# Tuning a nanobody against HigA

We start with a 114-residue nanobody that sits against helices and loops of HigA, an HTH-type transcriptional regulator and antitoxin from Algoriphagus.

Here is the target: MDRDLPEVDPVEMIKIRMEDFGFNTTTLAKENGDKGTVSKVLNYKQSLSLAMIRKFSHLLKIPAERLIKEYPLKKAI

And here is the starting binder: QVQLVESGGGLVQVGGSLRLSCVVSGSVSEMDDVGWYRQAPGKRREMVADINPFGDDVYAGSVKGRFTISRDNAKKTSYLQMNNVKPEDTGVYYCRLLDNWLYWGQGTQVTVSS

Here is the predicted structure of the unmutated complex.
Amino acid sequence: MDRDLPEVDPVEMIKIRMEDFGFNTTTLAKENGDKGTVSKVLNYKQSLSLAMIRKFSHLLKIPAERLIKEYPLKKAI
Amino acid sequence: QVQLVESGGGLVQVGGSLRLSCVVSGSVSEMDDVGWYRQAPGKRREMVADINPFGDDVYAGSVKGRFTISRDNAKKTSYLQMNNVKPEDTGVYYCRLLDNWLYWGQGTQVTVSS
Repeated sequence: MDRDLPEVDPVEMIKIRMEDFGFNTTTLAKENGDKGTVSKVLNYKQSLSLAMIRKFSHLLKIPAERLIKEYPLKKAI
Repeated sequence: QVQLVESGGGLVQVGGSLRLSCVVSGSVSEMDDVGWYRQAPGKRREMVADINPFGDDVYAGSVKGRFTISRDNAKKTSYLQMNNVKPEDTGVYYCRLLDNWLYWGQGTQVTVSS
């Protein structure tokens, strides 16, 4: 095992920064406009769109390159 | 493989100043986002300040104007300058590195006495 911990994927990065700034799904969705979509993204049911990457990168102080990384979704079918 | 070591904690008088240091060692080519967090007894750990590789900083409202975060990328070190300290600043101060992985230091105690 080369690593003790899993790499921080884009969704995990968003969750970490949400905790840092005191956001929850509702308050984060105010900036994005759709709580249902934000919830699906945070639960790995929908991928980040380019628009979301731009908004979350700015809002949560995350470099965009961290949010464009590929990651699996729960609904692989 | 990566270690974060905080130093500079101790006893400080109300209204006084203290400087915390966090040295990052191990296989880290660049120090990414580094921040300071604190935990008072019986409370949740909270963000105090965070600074990205470009020098953009963010502060908790309770410390803004009194604390300053800075970094020295050549030394892989982050600093927290605590000025005009208050009793509510008492707690264990942790350094955090948010790179491809999340790393925490062991913490350093800061105690503000009246």

Numbering runs sequentially along each chain, without an antibody scheme. The binder's CDR3 follows the target's N-terminal loop and reaches its helical M13 and I16. Binder D32, D50 and R96 form salt bridges with target R66, R17 and D20 respectively, while binder M47 and V58 cover target F21.

All structures and outcomes here are computed predictions, so real binding may differ. We compare each candidate with its parent, the best design so far.

## 1. P53Y

Binder P53, in CDR2, has no steady contact with the target. The predicted binding call for P53Y is a gain, and this becomes the parent. The tyrosine finds no steady partner either, but binder D33 gains a salt bridge to target R17. Removing proline may let the neighboring loops settle differently.

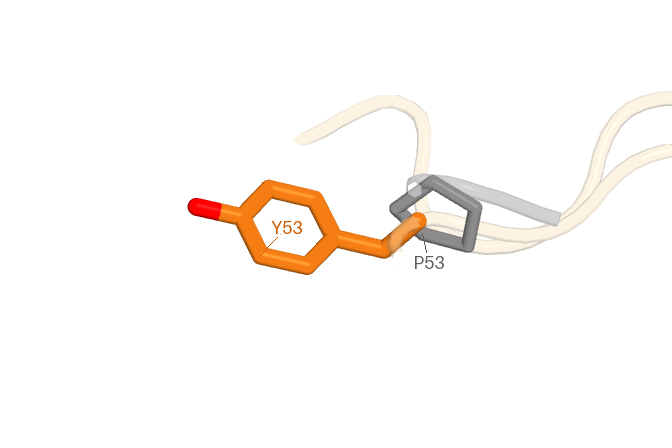
P53Y, with the old side chain gray and the new one orange; target residues, blue in close-ups, are too distant to appear. Dashes in these pictures mark polar contacts in a single prediction; the text follows the consensus of the predictions, so the two can differ.

## 2. N100H

In CDR3, N100 rests on target E7 and pairs backbones with target V8. Basically, N100H pushes predicted binding downward. Histidine keeps both contacts and adds a hydrogen bond to E7, so the contacts don't explain the loss.

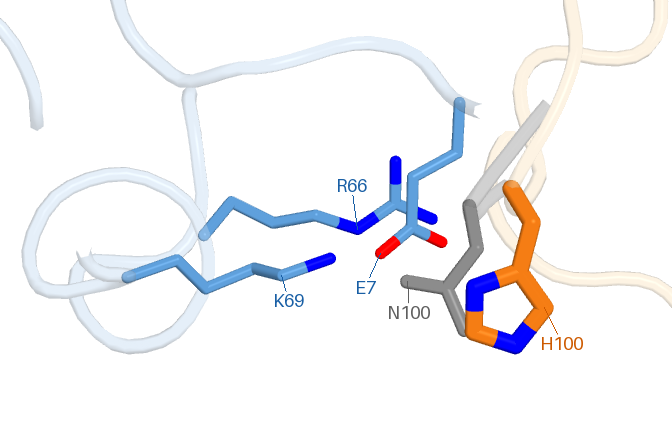
N100H beside target E7, R66 and K69.

## 3. Y103L

Further along CDR3, Y103 leans on target D2. Predicted affinity after Y103L stands below the parent's. Leucine meets target L5 instead, and binder N100 loses its packing against target E7. Perhaps the larger ring helps position this loop.

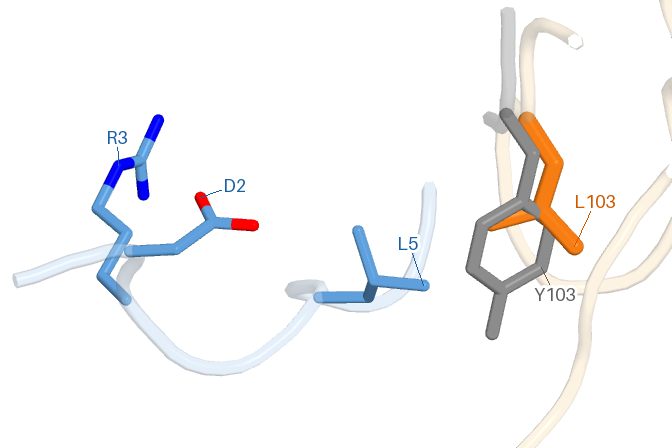
Y103L with target D2, R3 and L5.

## 4. D32N, D57A and V58T

Binder D32 pairs with target R66, binder D57 has no steady partner, and binder V58 touches target F21. If these mutations were made, binding would be expected to suffer badly. No reliable pose emerges. Losing a charge pair and adding polarity beside an aromatic ring could both hurt, but we can't separate the three changes.

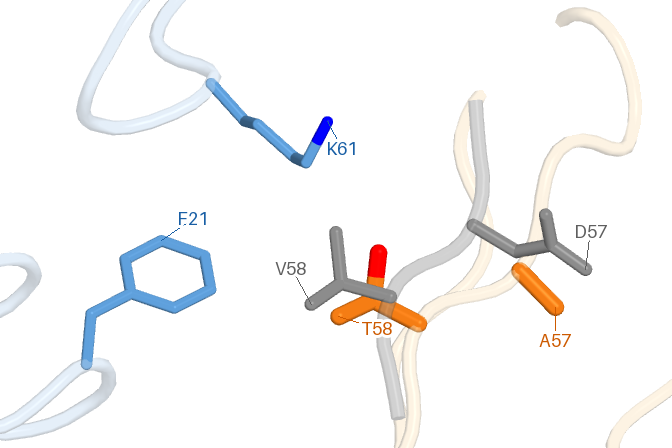
V58T and D57A with target F21 and K61.

## 5. V58T, L98M and D99L

Binder V58 covers target F21, L98 lies against target M13 and I16, and D99 forms a salt bridge with target R66. In summary, this trio is a predicted setback. Threonine still touches F21, methionine shifts to target I16 and R17, and leucine holds R66 only through a backbone hydrogen bond. Binder W101 also loses its hydrogen bond to target L5. The lost polar contacts may outweigh new packing elsewhere.

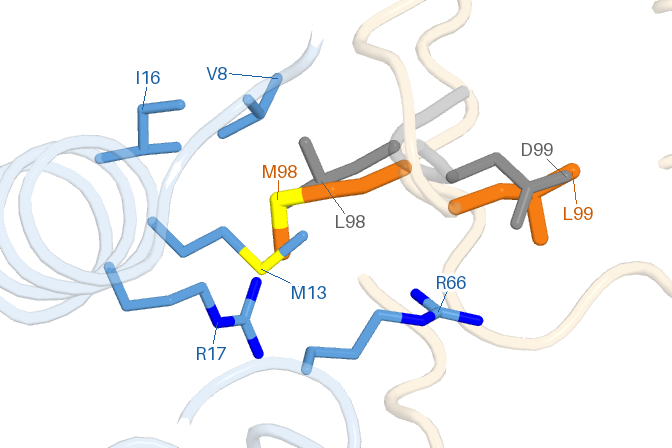
L98M and D99L among target M13, I16, R17 and R66.

## 6. D99Y and L102I

Binder D99 pairs with target R66, while L102 grazes target V8 and I16. We log this candidate as looser than the parent in prediction. Its pose is uncertain. Removing the acid at 99 is again a suspect, though again it doesn't come alone.

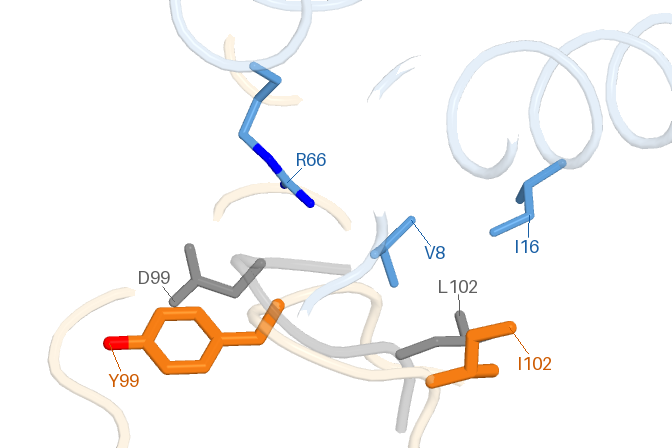
D99Y and L102I with target V8, I16 and R66.

## 7. S27Y and R96H

Binder S27 brushes target R3, and binder R96 bridges to target D20 while lying near the target's like-charged R17. The predicted call for this pair is a large loss. The binder cannot be placed with confidence. Histidine, shorter and mostly neutral, probably can't keep the salt bridge, although S27Y may contribute.

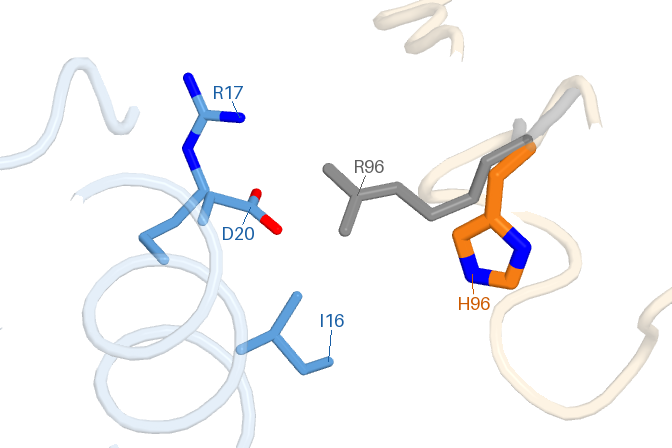
R96H laid onto the parent's pose, with target I16, R17 and D20.

## 8. N100W

We return to binder N100, against target E7 and V8. Basically, N100W leaves predicted binding about where it is, so the parent stays. Tryptophan keeps those contacts and reaches target R66. There seems to be room for bulk, but little reward.

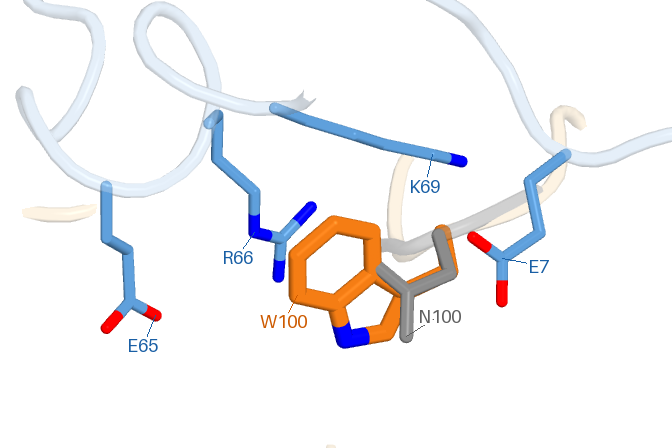
N100W with target E7, E65, R66 and K69.

## 9. V58M and N100V

Now we change both V58, on target F21, and N100, on target E7 and V8. Modelled affinity after these mutations stands far below the parent's. Without a dependable pose, we have no contacts to explain why.

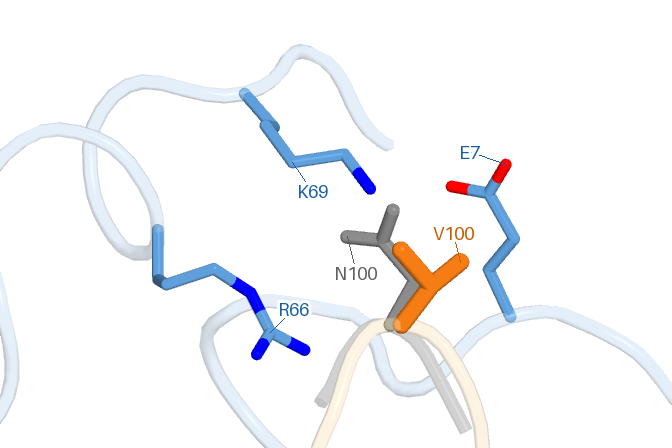
N100V near target E7, R66 and K69.

## 10. N52M and W101A

In CDR2, N52 only skims target K61. In CDR3, W101 lies against target L5 and E7 and hydrogen-bonds to the L5 backbone. If both mutations were made, we would expect binding to improve, and they carry forward.

Methionine spreads across target R17, F21 and K61, while alanine still touches L5. Binder D56 gains a salt bridge to K61, as binder D32 and D50 lose theirs. A flexible nonpolar chain plausibly suits the aromatic ring and the hydrocarbon stems of arginine and lysine, though neither mutation is tested alone.

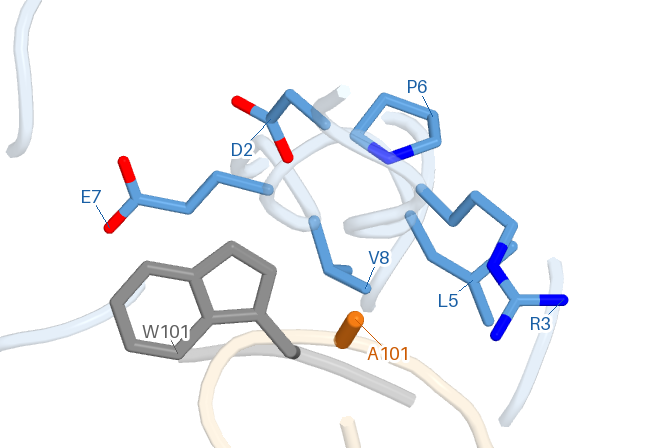
W101A along the target's N-terminal loop, including L5, P6 and E7.

## 11. M31D and M52D

Binder M31 has no steady partner, while M52 spans target R17, F21 and K61. The summary for these two aspartates is a large predicted setback. Binder D31 pairs with target R66 but approaches the target's acidic E65. Binder D52 makes no lasting contact, and the salt bridge to target K61 disappears. Lost packing and charge repulsion could both matter.

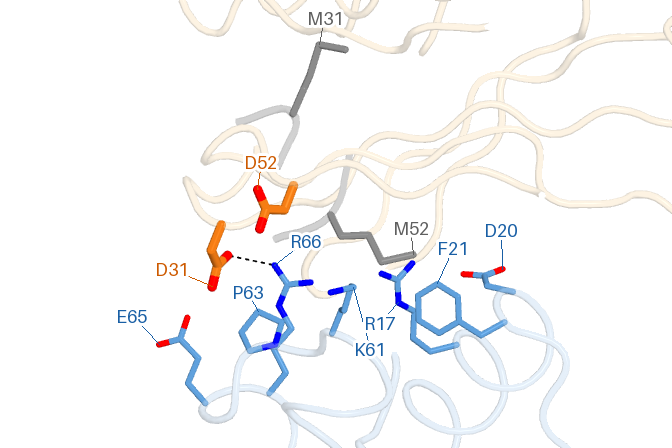
M31D and M52D with target R17, F21, K61, E65 and R66.

## 12. V58W and N100T

In this parent, V58 touches target K61 and N100 pairs backbones with target V8. This candidate goes down as far looser than the parent in prediction. The pose shifts: tryptophan lands on target F21, threonine scarcely reaches V8, and binder M52 leaves target R17. The bulky ring may be displacing the binder.

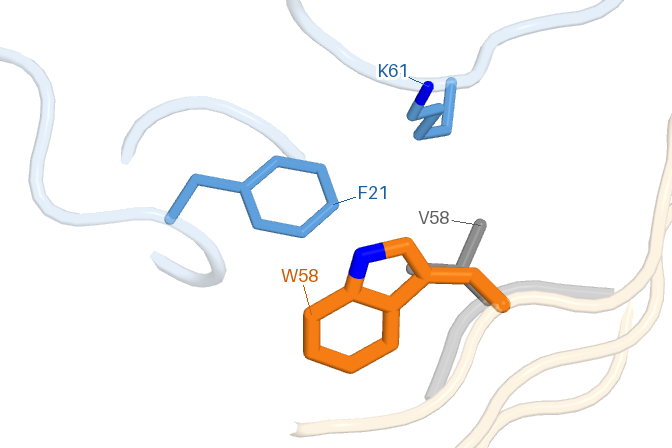
V58W with target F21 and K61, the parent laid onto the candidate's pose.

## 13. M31H, G55F and N100T

Neither binder M31 nor G55 has a steady contact, and N100 has its backbone bond to target V8. The computed binding call is a gain, giving us a new parent.

Phenylalanine settles onto target K61, I62 and P63. Threonine keeps the backbone bond and touches target E7, while histidine has no steady partner. Covering that loop with a ring is an appealing explanation, but the three mutations share the credit. Threonine's acceptability here also casts suspicion on V58W in the previous candidate.

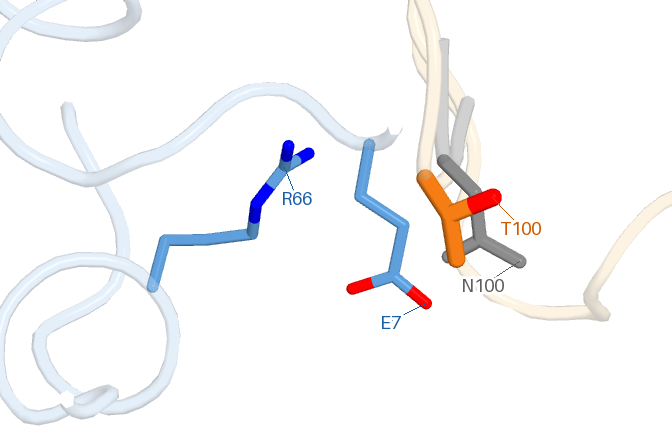
N100T beside target E7 and R66.

## 14. L102V

Binder L102 now rests on target I16. Basically, L102V nudges nothing else in the sequence yet pushes predicted binding downward. Valine only grazes target L5 and I16, suggesting that this hydrophobic spot needs leucine's reach.

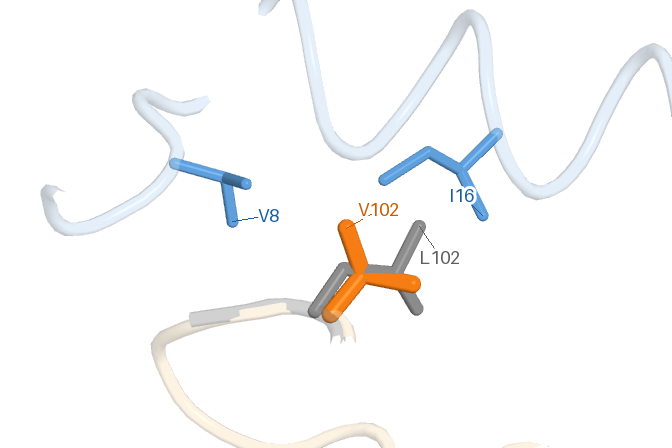
L102V with target V8 and I16.

## 15. V58N, T100R and L102V

Binder V58 contacts target F21 and K61, T100 contacts target E7 and V8, and L102 contacts target I16. Expected affinity after this trio stands far below the parent's. In a shifted pose, asparagine hydrogen-bonds to K61, valine reaches I16, and arginine forms a salt bridge with E7, but the backbone pairing with V8 is gone. The new polar contacts apparently don't make up for the disturbed fit.

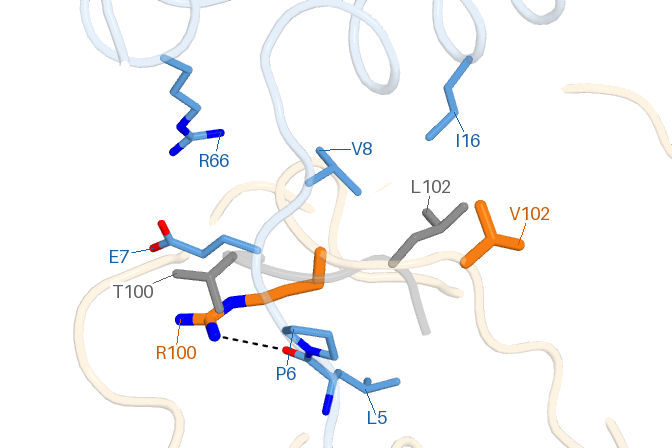
T100R and L102V with target L5, E7, V8 and I16.

## 16. S29F and V58W

Binder S29 has no steady contact, and V58 sits against target F21 and K61. If these mutations were made, binding would be expected to weaken. Phenylalanine finds no partner, tryptophan keeps only F21, and binder D33 and M52 both lose target R17. Again, position 58 may be too cramped for tryptophan.

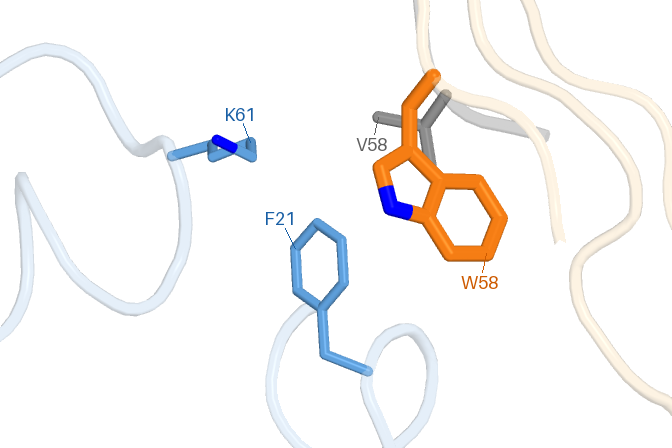
V58W beside target F21 and K61.

## 17. D99E

In this parent, D99 holds target R66 through a backbone hydrogen bond. In summary, D99E is predicted to be neutral, and the parent stays. Glutamate keeps the bond and the charge, so the extra length seems unimportant.

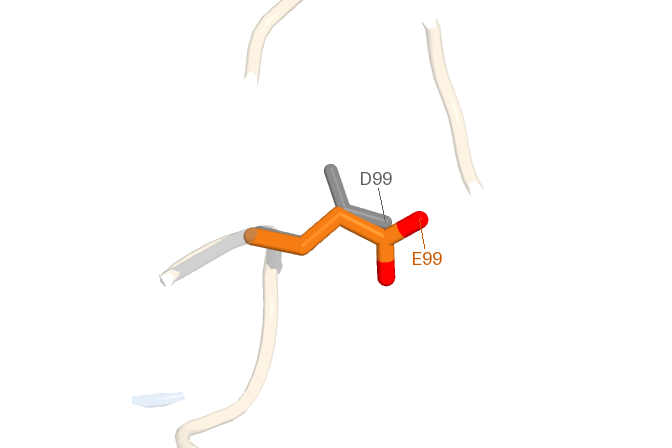
D99E, with no target residue close enough to draw.

## 18. S29F, D33N and V34I

Of these CDR1 residues, only D33 has a steady contact, its salt bridge to target R17. We log the candidate as on par with the parent in predicted binding, and it isn't kept. Asparagine hardly touches R17, but binder D50 takes over the bridge, which may compensate.

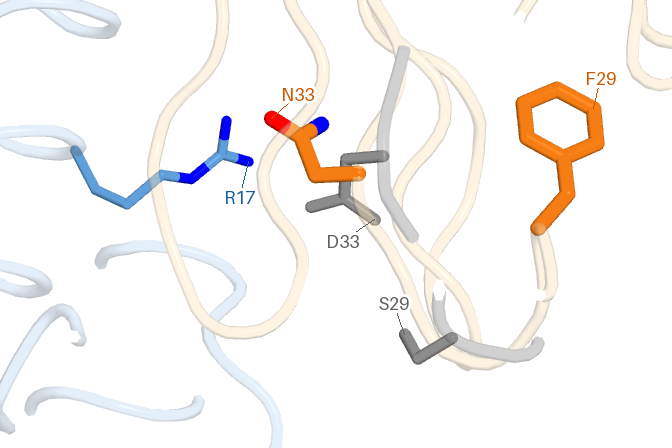
D33N and S29F with target R17.

## What HigA wants from a binder

The best design is candidate 13, predicted to bind far better than the start, with moderate confidence in its interface. It carries M31H, N52M, P53Y, G55F, N100T and W101A.

Here is its sequence: QVQLVESGGGLVQVGGSLRLSCVVSGSVSEHDDVGWYRQAPGKRREMVADIMYFFDDVYAGSVKGRFTISRDNAKKTSYLQMNNVKPEDTGVYYCRLLDTALYWGQGTQVTVSS

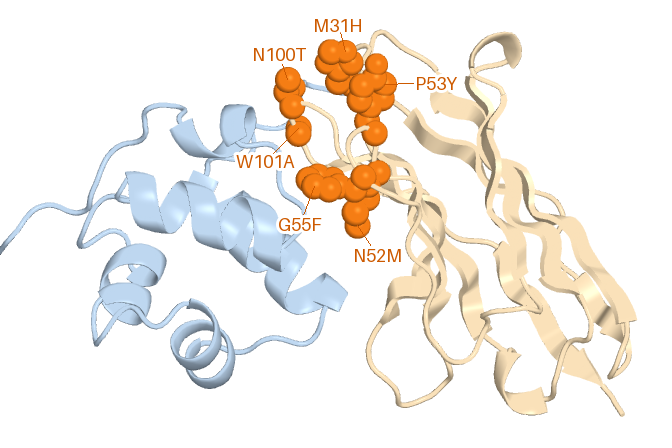
The final complex, with the target pale blue, the binder pale orange and side chains changed from the start as orange spheres.

In CDR2, the predictions favor nonpolar coverage: methionine at 52 against target R17 and K61, phenylalanines at 54 and 55 around target P63, and compact valine at 58 on target F21. Tyrosine at 53 is preferred to proline, perhaps indirectly.

In CDR3, they favor backbone pairing from position 100 to target V8, leucines at 98 and 102 on target M13 and I16, and tyrosine at 103. Alanine can suffice at 101. The favored charges are arginine at 96 for target D20, an acid at 33 or 50 for target R17, and an acid at 99 near target R66.

They discourage histidine at 100 and smaller side chains at 102 or 103. On the less certain evidence of combined mutations, they also discourage an acid at 52, bulky or polar residues at 58, and removing the charges at 96 or 99.